Tuning a minibinder against a bacterial ubiquinol-cytochrome C reductase

The target is a bacterial ubiquinol-cytochrome C reductase, or possibly one domain of it: MAYWLIKSEPDTWSWDQHVKKGADSWTGVRNHQAKVHLQTMKKGDKAFFYHSNEGKEIVGVSEVTKEAYIDPTDKTNAFYAVDFKAVEPLKTPVKLAALKADKNFADMVLVKNSRLSVQPVTADEWKAIRKLGGLK

The starting binder has 70 residues: LSEEEIERVRKEALAYFYKKNAKEYFPNQGEEEEEEEGEEEYEEEEKGYKRMMKDFEKFFRKVLRILRSQ

In silico complex, binder last:
Amino acid sequence: MAYWLIKSEPDTWSWDQHVKKGADSWTGVRNHQAKVHLQTMKKGDKAFFYHSNEGKEIVGVSEVTKEAYIDPTDKTNAFYAVDFKAVEPLKTPVKLAALKADKNFADMVLVKNSRLSVQPVTADEWKAIRKLGGLK
Amino acid sequence: LSEEEIERVRKEALAYFYKKNAKEYFPNQGEEEEEEEGEEEYEEEEKGYKRMMKDFEKFFRKVLRILRSQ
Repeated sequence: MAYWLIKSEPDTWSWDQHVKKGADSWTGVRNHQAKVHLQTMKKGDKAFFYHSNEGKEIVGVSEVTKEAYIDPTDKTNAFYAVDFKAVEPLKTPVKLAALKADKNFADMVLVKNSRLSVQPVTADEWKAIRKLGGLK
Repeated sequence: LSEEEIERVRKEALAYFYKKNAKEYFPNQGEEEEEEEGEEEYEEEEKGYKRMMKDFEKFFRKVLRILRSQ
């Protein structure tokens, strides 16, 4: 079981829209490092759903339902998509500022100023953030 | 090894190779505060990726050779 974080602009694709749709393709990733991560995802892996821009907060948990395939929106066939389904919202959104202020997350990719829209999360970070978000 | 097993091993090997070597191929780590000018320089990132995958493929061929020799 691996853990991830996926970033979405809420004005383009919000958590609420994701919940309403359920399972959907995660298309449009054009970052070459994110591309590596998509290729390593396994069905059943979990991901935090992060609202970028004004939100800057983790709001939900999603799950990989289909492993990497060529992104049908990419005419060059160079990038990948993965399918996610919405699993559950956090009871309390976890803000980026709170993670930056906490030494336990100093090494987290999200905190270290990575420009990655798809990034790994350690098991310890996963557990701690679920607790902060009011989940088990 | 089946094709499915090879693909599973490849995913694990790629995750390992990236974790150990990513800074060599993607040295520019900008601040990732969403929404400003967020686009990374595509051309330099693409060159890093291509070089990493070329090196990864060499690495993975050695892994497969070892696995098949057992």

The site centres on a target helix carrying H32, Q33, V36, Q39 and T40, with the charged K42 and E67 to one side. The binder lays its two helices against this surface, while the glutamate-rich loop between them reaches toward target K56 and R115.

All structures and effects on binding described here are computed predictions, with no laboratory measurement behind them. Each step mutates the template, meaning the best design so far, and is compared with it.

1. F26L, E45I and Y49L together give a large loss of predicted affinity. In the template, binder F26 rests on target Q33, E45 hydrogen-bonds to that same glutamine, and Y49 lies across H32, K35 and V36 while bonding to Q39. The variant cannot be placed reliably. Its aliphatic side chains lack both rings and polar tips, which may explain the loss, though no single mutation can be blamed.

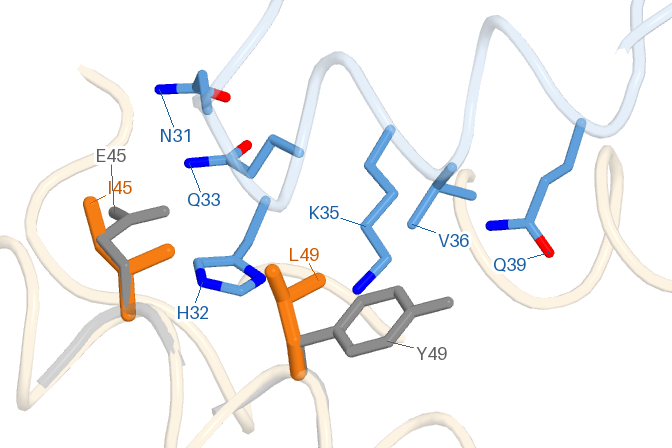
Y49L and E45I laid onto the template's pose near target H32, Q33, V36 and Q39, with old side chains gray, new ones orange and target residues blue. Here and below, any dashes link polar atoms that lie close in one sampled model; the text follows the consensus of the predictions, so the two can differ.

2. With R8K, K11E and E46W, modelled binding is far weaker than in the template. Binder R8 and K11 originally form salt bridges with target E67, K11 also bonds to the backbone of Q39 and M41, and E46 leans on H32. No dependable pose emerges afterward. An acid at position 11 could repel E67, but the other mutations may contribute.

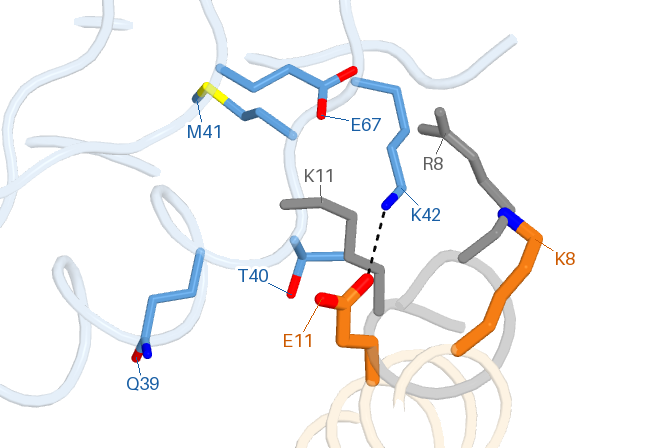
K11E and R8K beside target Q39, M41, K42 and E67.

3. Q29A is likely a wash for predicted binding, and the template stays. This binder loop glutamine only grazes target Q33 and N113, and alanine still brushes Q33. In this pose, there seems to be little to lose by trimming it.

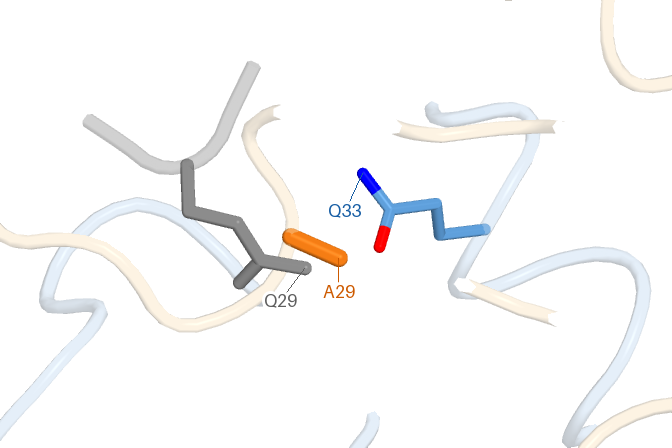
Q29A near target Q33, with the old binder laid onto the new pose.

4. Built from the template, the E31K variant is predicted to be the stronger binder, and it becomes the new template. Where the loop glutamate hardly reaches target N113, lysine lies against R115 and its backbone hydrogen-bonds to the backbones of S114 and R115. Binder Q29 also gains a bond to target Q33, and binder E33 engages S52 and N53, although R8 loses its bridge to E67. Removing an acid from a run of glutamates may ease repulsion within the loop and let it settle.

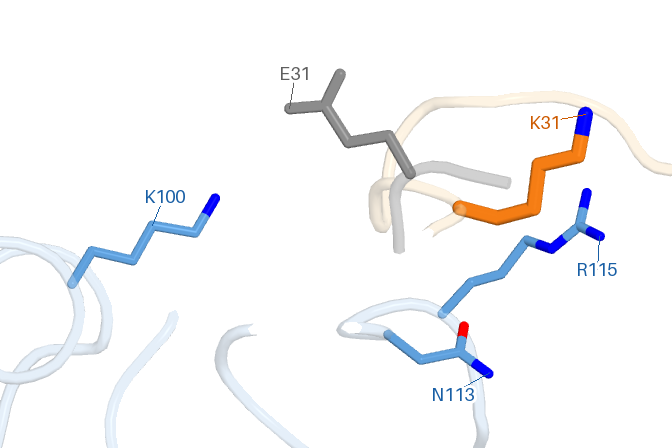
E31K with target K100, N113 and R115.

5. With Q29L, predicted engagement of the target wanes sharply. Binder Q29 now hydrogen-bonds to target Q33 and N113, which a leucine side chain cannot do. Binder K31 also loses its backbone bond to S114, and E32 its salt bridge to K100. Unlike in step 3, the glutamine appears to be supporting a seated loop, though leucine's branched shape could also hurt.

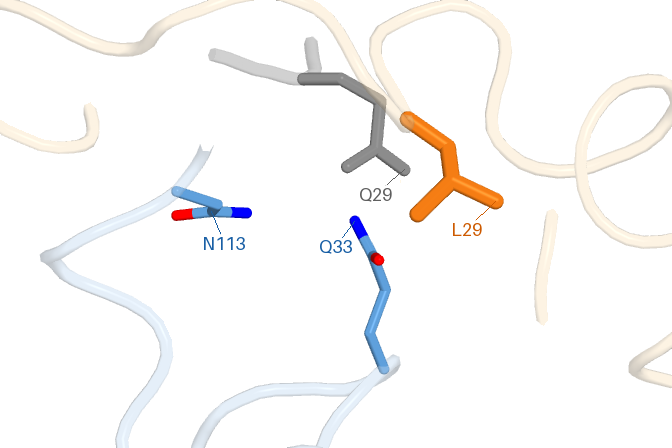
Q29L beside target Q33 and N113.

6. It would seem that K11Q, E33Y and E45L leave predicted affinity far lower. In the template, binder E33 pairs with target K7 and bonds to Y50 and the N53 backbone, K11 pairs with E67, and E45 bonds to N31 and Q33. The variant has no trustworthy placement. Removing charges from the loop and both helices probably strips several anchors, whose shares cannot be separated.

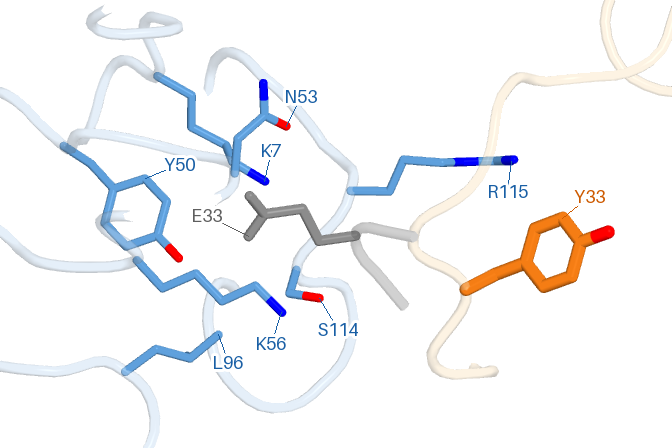
E33Y laid onto the template's pose among target K7, Y50, N53, K56 and S114.

7. L14A brings a large drop in predicted affinity. On the binder's first helix, L14 nestles against target V36 and T40, and with alanine the complex has no well-defined pose. A methyl group is presumably too short to cover this small hydrophobic patch. As the only mutation, it shows how much can rest on one nonpolar side chain.

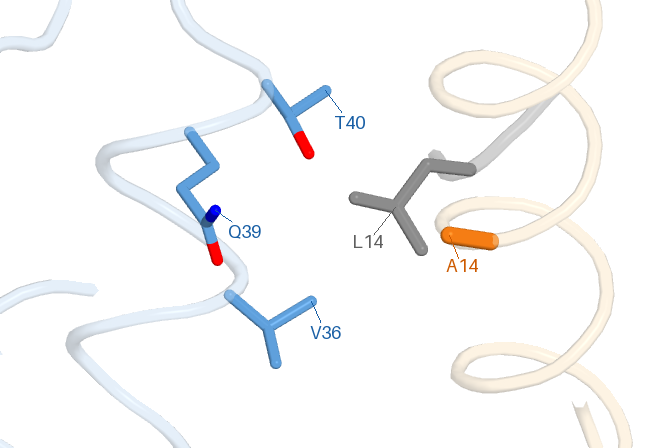
L14A facing target V36, Q39 and T40.

8. In the K31P variant, the computed bond with the target is weaker than in the template. Lysine's backbone pairing with target S114 and R115 gives way to a glancing contact with R115, and binder E33 loses its bridge to K7. Proline has no backbone NH and restricts the chain's shape, either of which could spoil the pairing.

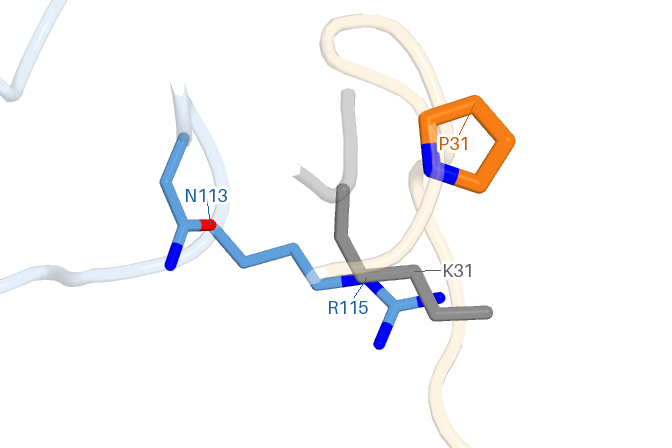
K31P next to target N113 and R115.

9. G30D is predicted to be an improvement and is carried forward. Glycine's backbone bond to target K112 disappears, and aspartate only skims that residue. Elsewhere, binder R8 regains its bridge to E67 and Y42 meets target F79. A less flexible loop, or an acid near a basic surface, might help, but the local contacts do not explain the gain.

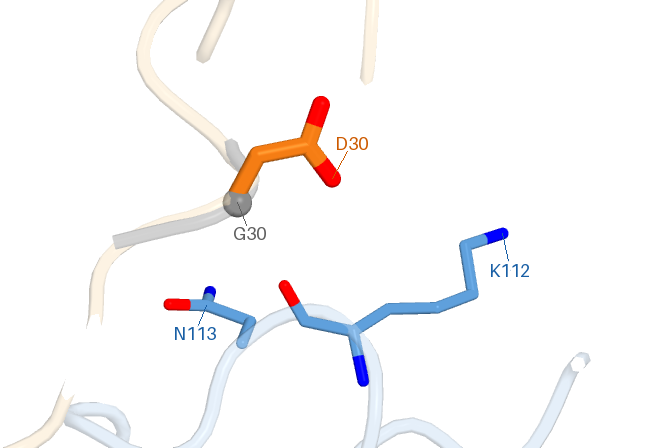
G30D near target K112 and N113.

10. Made from this new template, the E32D variant is the weaker binder in the prediction. Binder E32 forms a salt bridge with target K100 and a hydrogen bond with S114, and aspartate keeps only the bridge. Binder K31 also ends up near the like-charged R115, and F26 leaves H32. With the charge unchanged, the shorter reach is the likely cost.

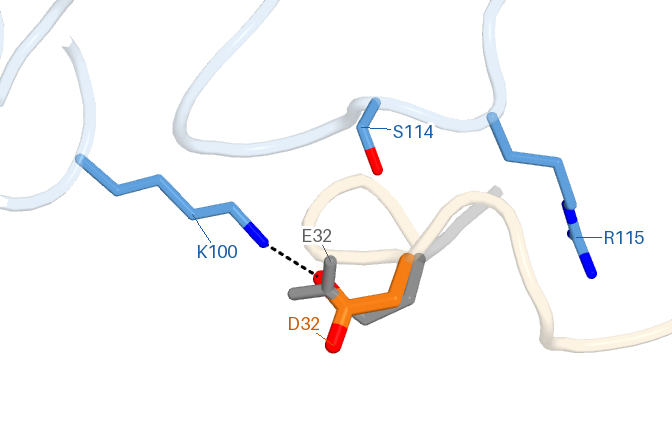
E32D with target K100, S114 and R115.

11. With E12D, Q29L and Y42F, modelled engagement weakens. Binder D12 keeps the bridge to target K42, and F42 still sits on H32 and F79. L29 trades the bond to Q33 for a backbone bond to N113, while binder E32 loses its bond to S114 and E33 its contacts with Y50 and S52. Those loop losses and step 5 make Q29L the main suspect.

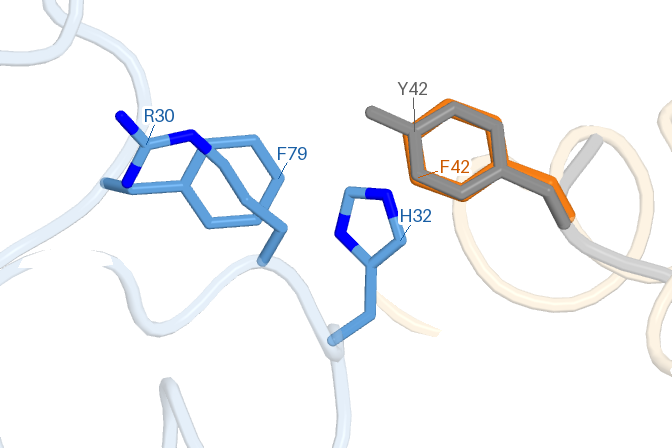
Y42F beside target R30, H32 and F79.

12. E33D appears to leave computed affinity much lower. The binder's glutamate reaches target K7, Y50, S52, N53 and K56. Aspartate loses these and pairs with K100 instead, keeping its backbone bond to S114. Binder K31 loses its backbone bond to R115, and E34 its bridge to K56. This polar pocket seems to need an acid of glutamate's full length.

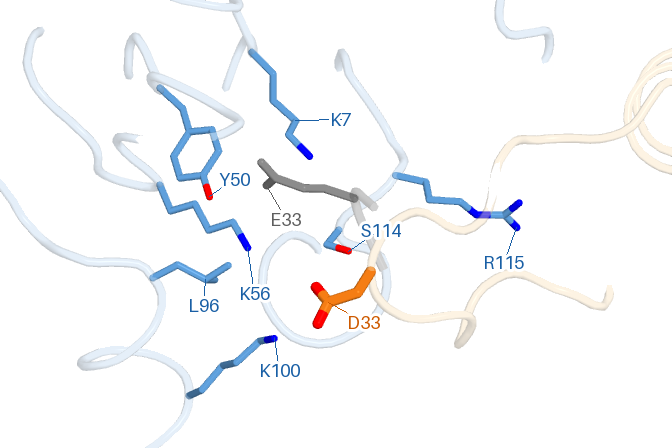
E33D among target K7, Y50, K56, K100 and S114.

13. D30E comes out level in predicted affinity, so D30 stays. Either acid makes only faint contact with target K112, and binder K31 moves near R115 at no evident cost. Length seems to matter less here than at positions 32 and 33, plausibly because the side chain has no close partner.

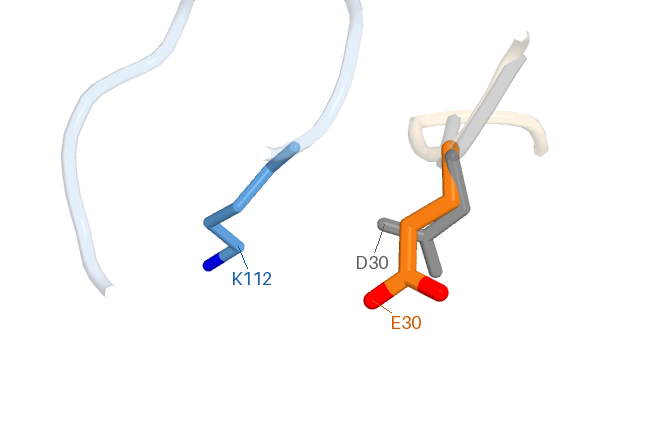
D30E near target K112.

14. With Q29L, Y42F and K58P, binding is expected to be far weaker than in the template. F42 keeps its contacts, but L29 again gives up target Q33, and binder K31 comes unpaired from S114 and R115. A new bridge from binder E37 to R115 does not rescue it. Position 58 has no lasting target contact either way, though proline could disturb the second helix and add to the damage.

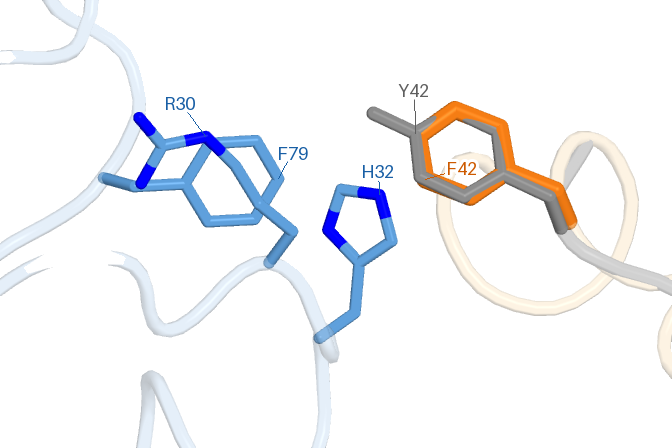
Y42F with target R30, H32 and F79.

15. E12D alone is likely a wash in the prediction and is not kept. Both acids reach from the binder's first helix to target K42, so this salt bridge appears to tolerate a shorter side chain.

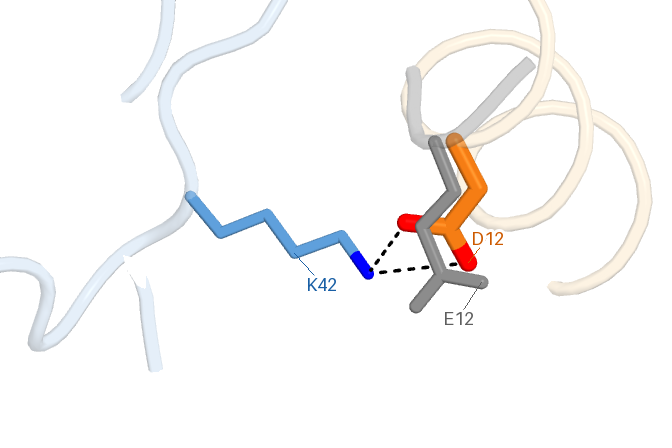
E12D facing target K42.

16. The variant carrying E12D, Y42F and F60L is the stronger predicted binder and takes over as template. D12 retains target K42, F42 retains H32 and F79 without the hydroxyl, and position 60 makes no steady target contact before or after. Binder E33 gains packing against K7, while R8 loses its bridge to E67. These shifts hardly explain the gain. E12D is neutral alone, but neither Y42F nor F60L is isolated, so the credit belongs to the combination.

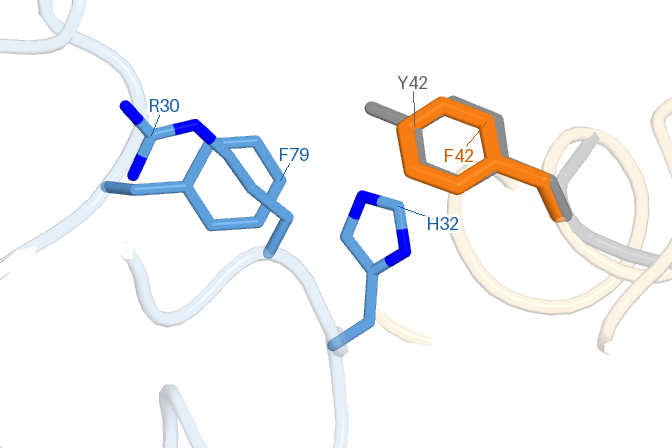
Y42F near target R30, H32 and F79.

17. With Q29L on this template, computed engagement falls steeply. Leucine again swaps the bond to target Q33 for a backbone bond to N113. Binder Y18 also loses its bond to Q33, and K31 its bonds to N113 and S114, despite a new bridge from D30 to K112. The glutamine seems to help hold its neighbours in place.

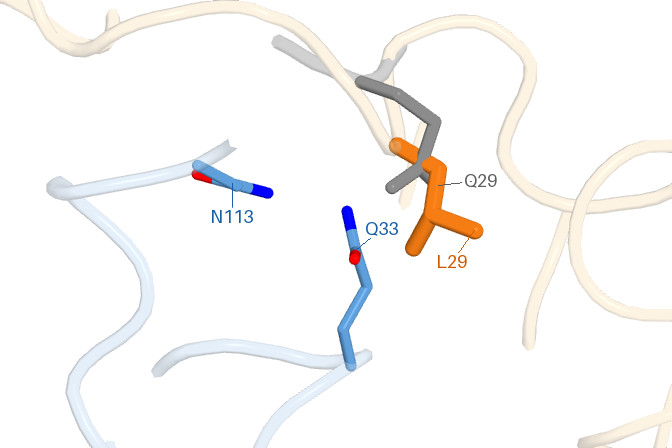
Q29L with target Q33 and N113.

18. It would seem that E32Y leaves modelled affinity far lower. Tyrosine leans on target R115, giving up the glutamate's links to K100 and S114, and binder K31 loses its backbone bonds to N113, S114 and R115. The bulky, neutral ring probably pulls the loop out of register.

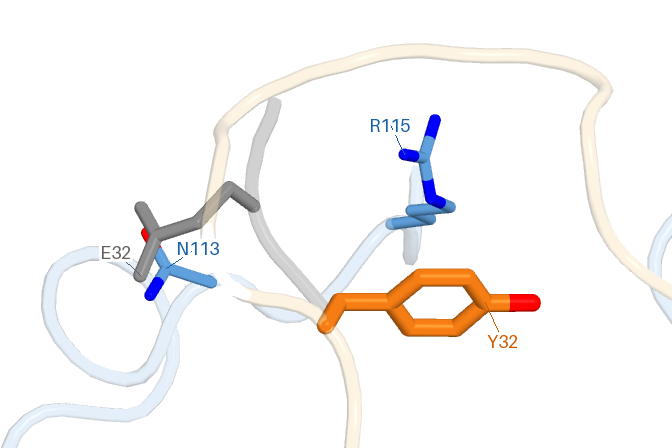
E32Y near target N113 and R115, with the old binder laid onto the new pose.

19. K47R yields about the same predicted affinity and is not adopted. Neither residue at this position on the binder's second helix holds a target contact, and the positive charge is preserved, which fits the lack of change.

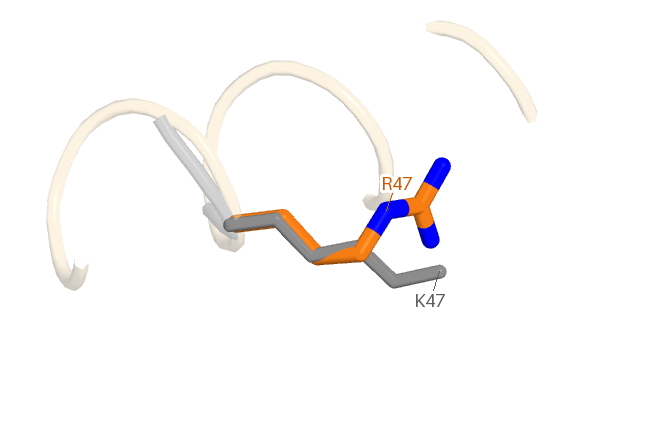
K47R, with no target residue close enough to be drawn.

The best design is the one from step 16. It carries E12D, G30D, E31K, Y42F and F60L, has a confidently modelled interface, and is predicted to bind far better than the start.

Its sequence is: LSEEEIERVRKDALAYFYKKNAKEYFPNQDKEEEEEEGEEEFEEEEKGYKRMMKDFEKFLRKVLRILRSQ

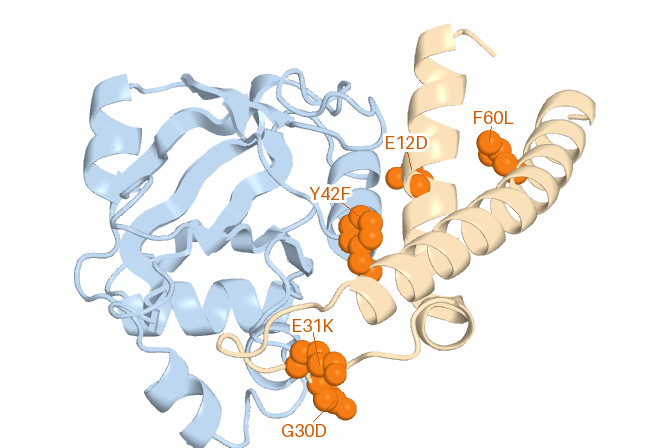
The final complex, with the target pale blue, the binder pale orange and the side chains that differ from the start as orange spheres.

For this target, the predictions favor a binder that covers V36 and T40 with nonpolar surface and surrounds it with polar anchors. Binder L14 has the clearest support, and A15, Y18, Y49 and M52 complete the patch. Aromatic rings at 26 and 42 meet target H32, while Y18 and E45 bond to Q33. A lysine at 11 complements target E67, and either acid at 12 suits K42. The case for K11, F26, E45 and Y49 rests on contacts and combined mutations only.

In the loop, they favor a backbone that pairs with target S114 and R115, with lysine at binder position 31 preferred over glutamate or proline. Around it, they favor glutamine at 29, either acid at 30, and full-length glutamates at 32 and 33 to reach target K100 and the pocket at K7 and Y50. The changes to avoid are shrinking L14 to alanine, putting leucine at 29 or proline at 31, shortening E32 or E33, and trading E32 for a bulky tyrosine.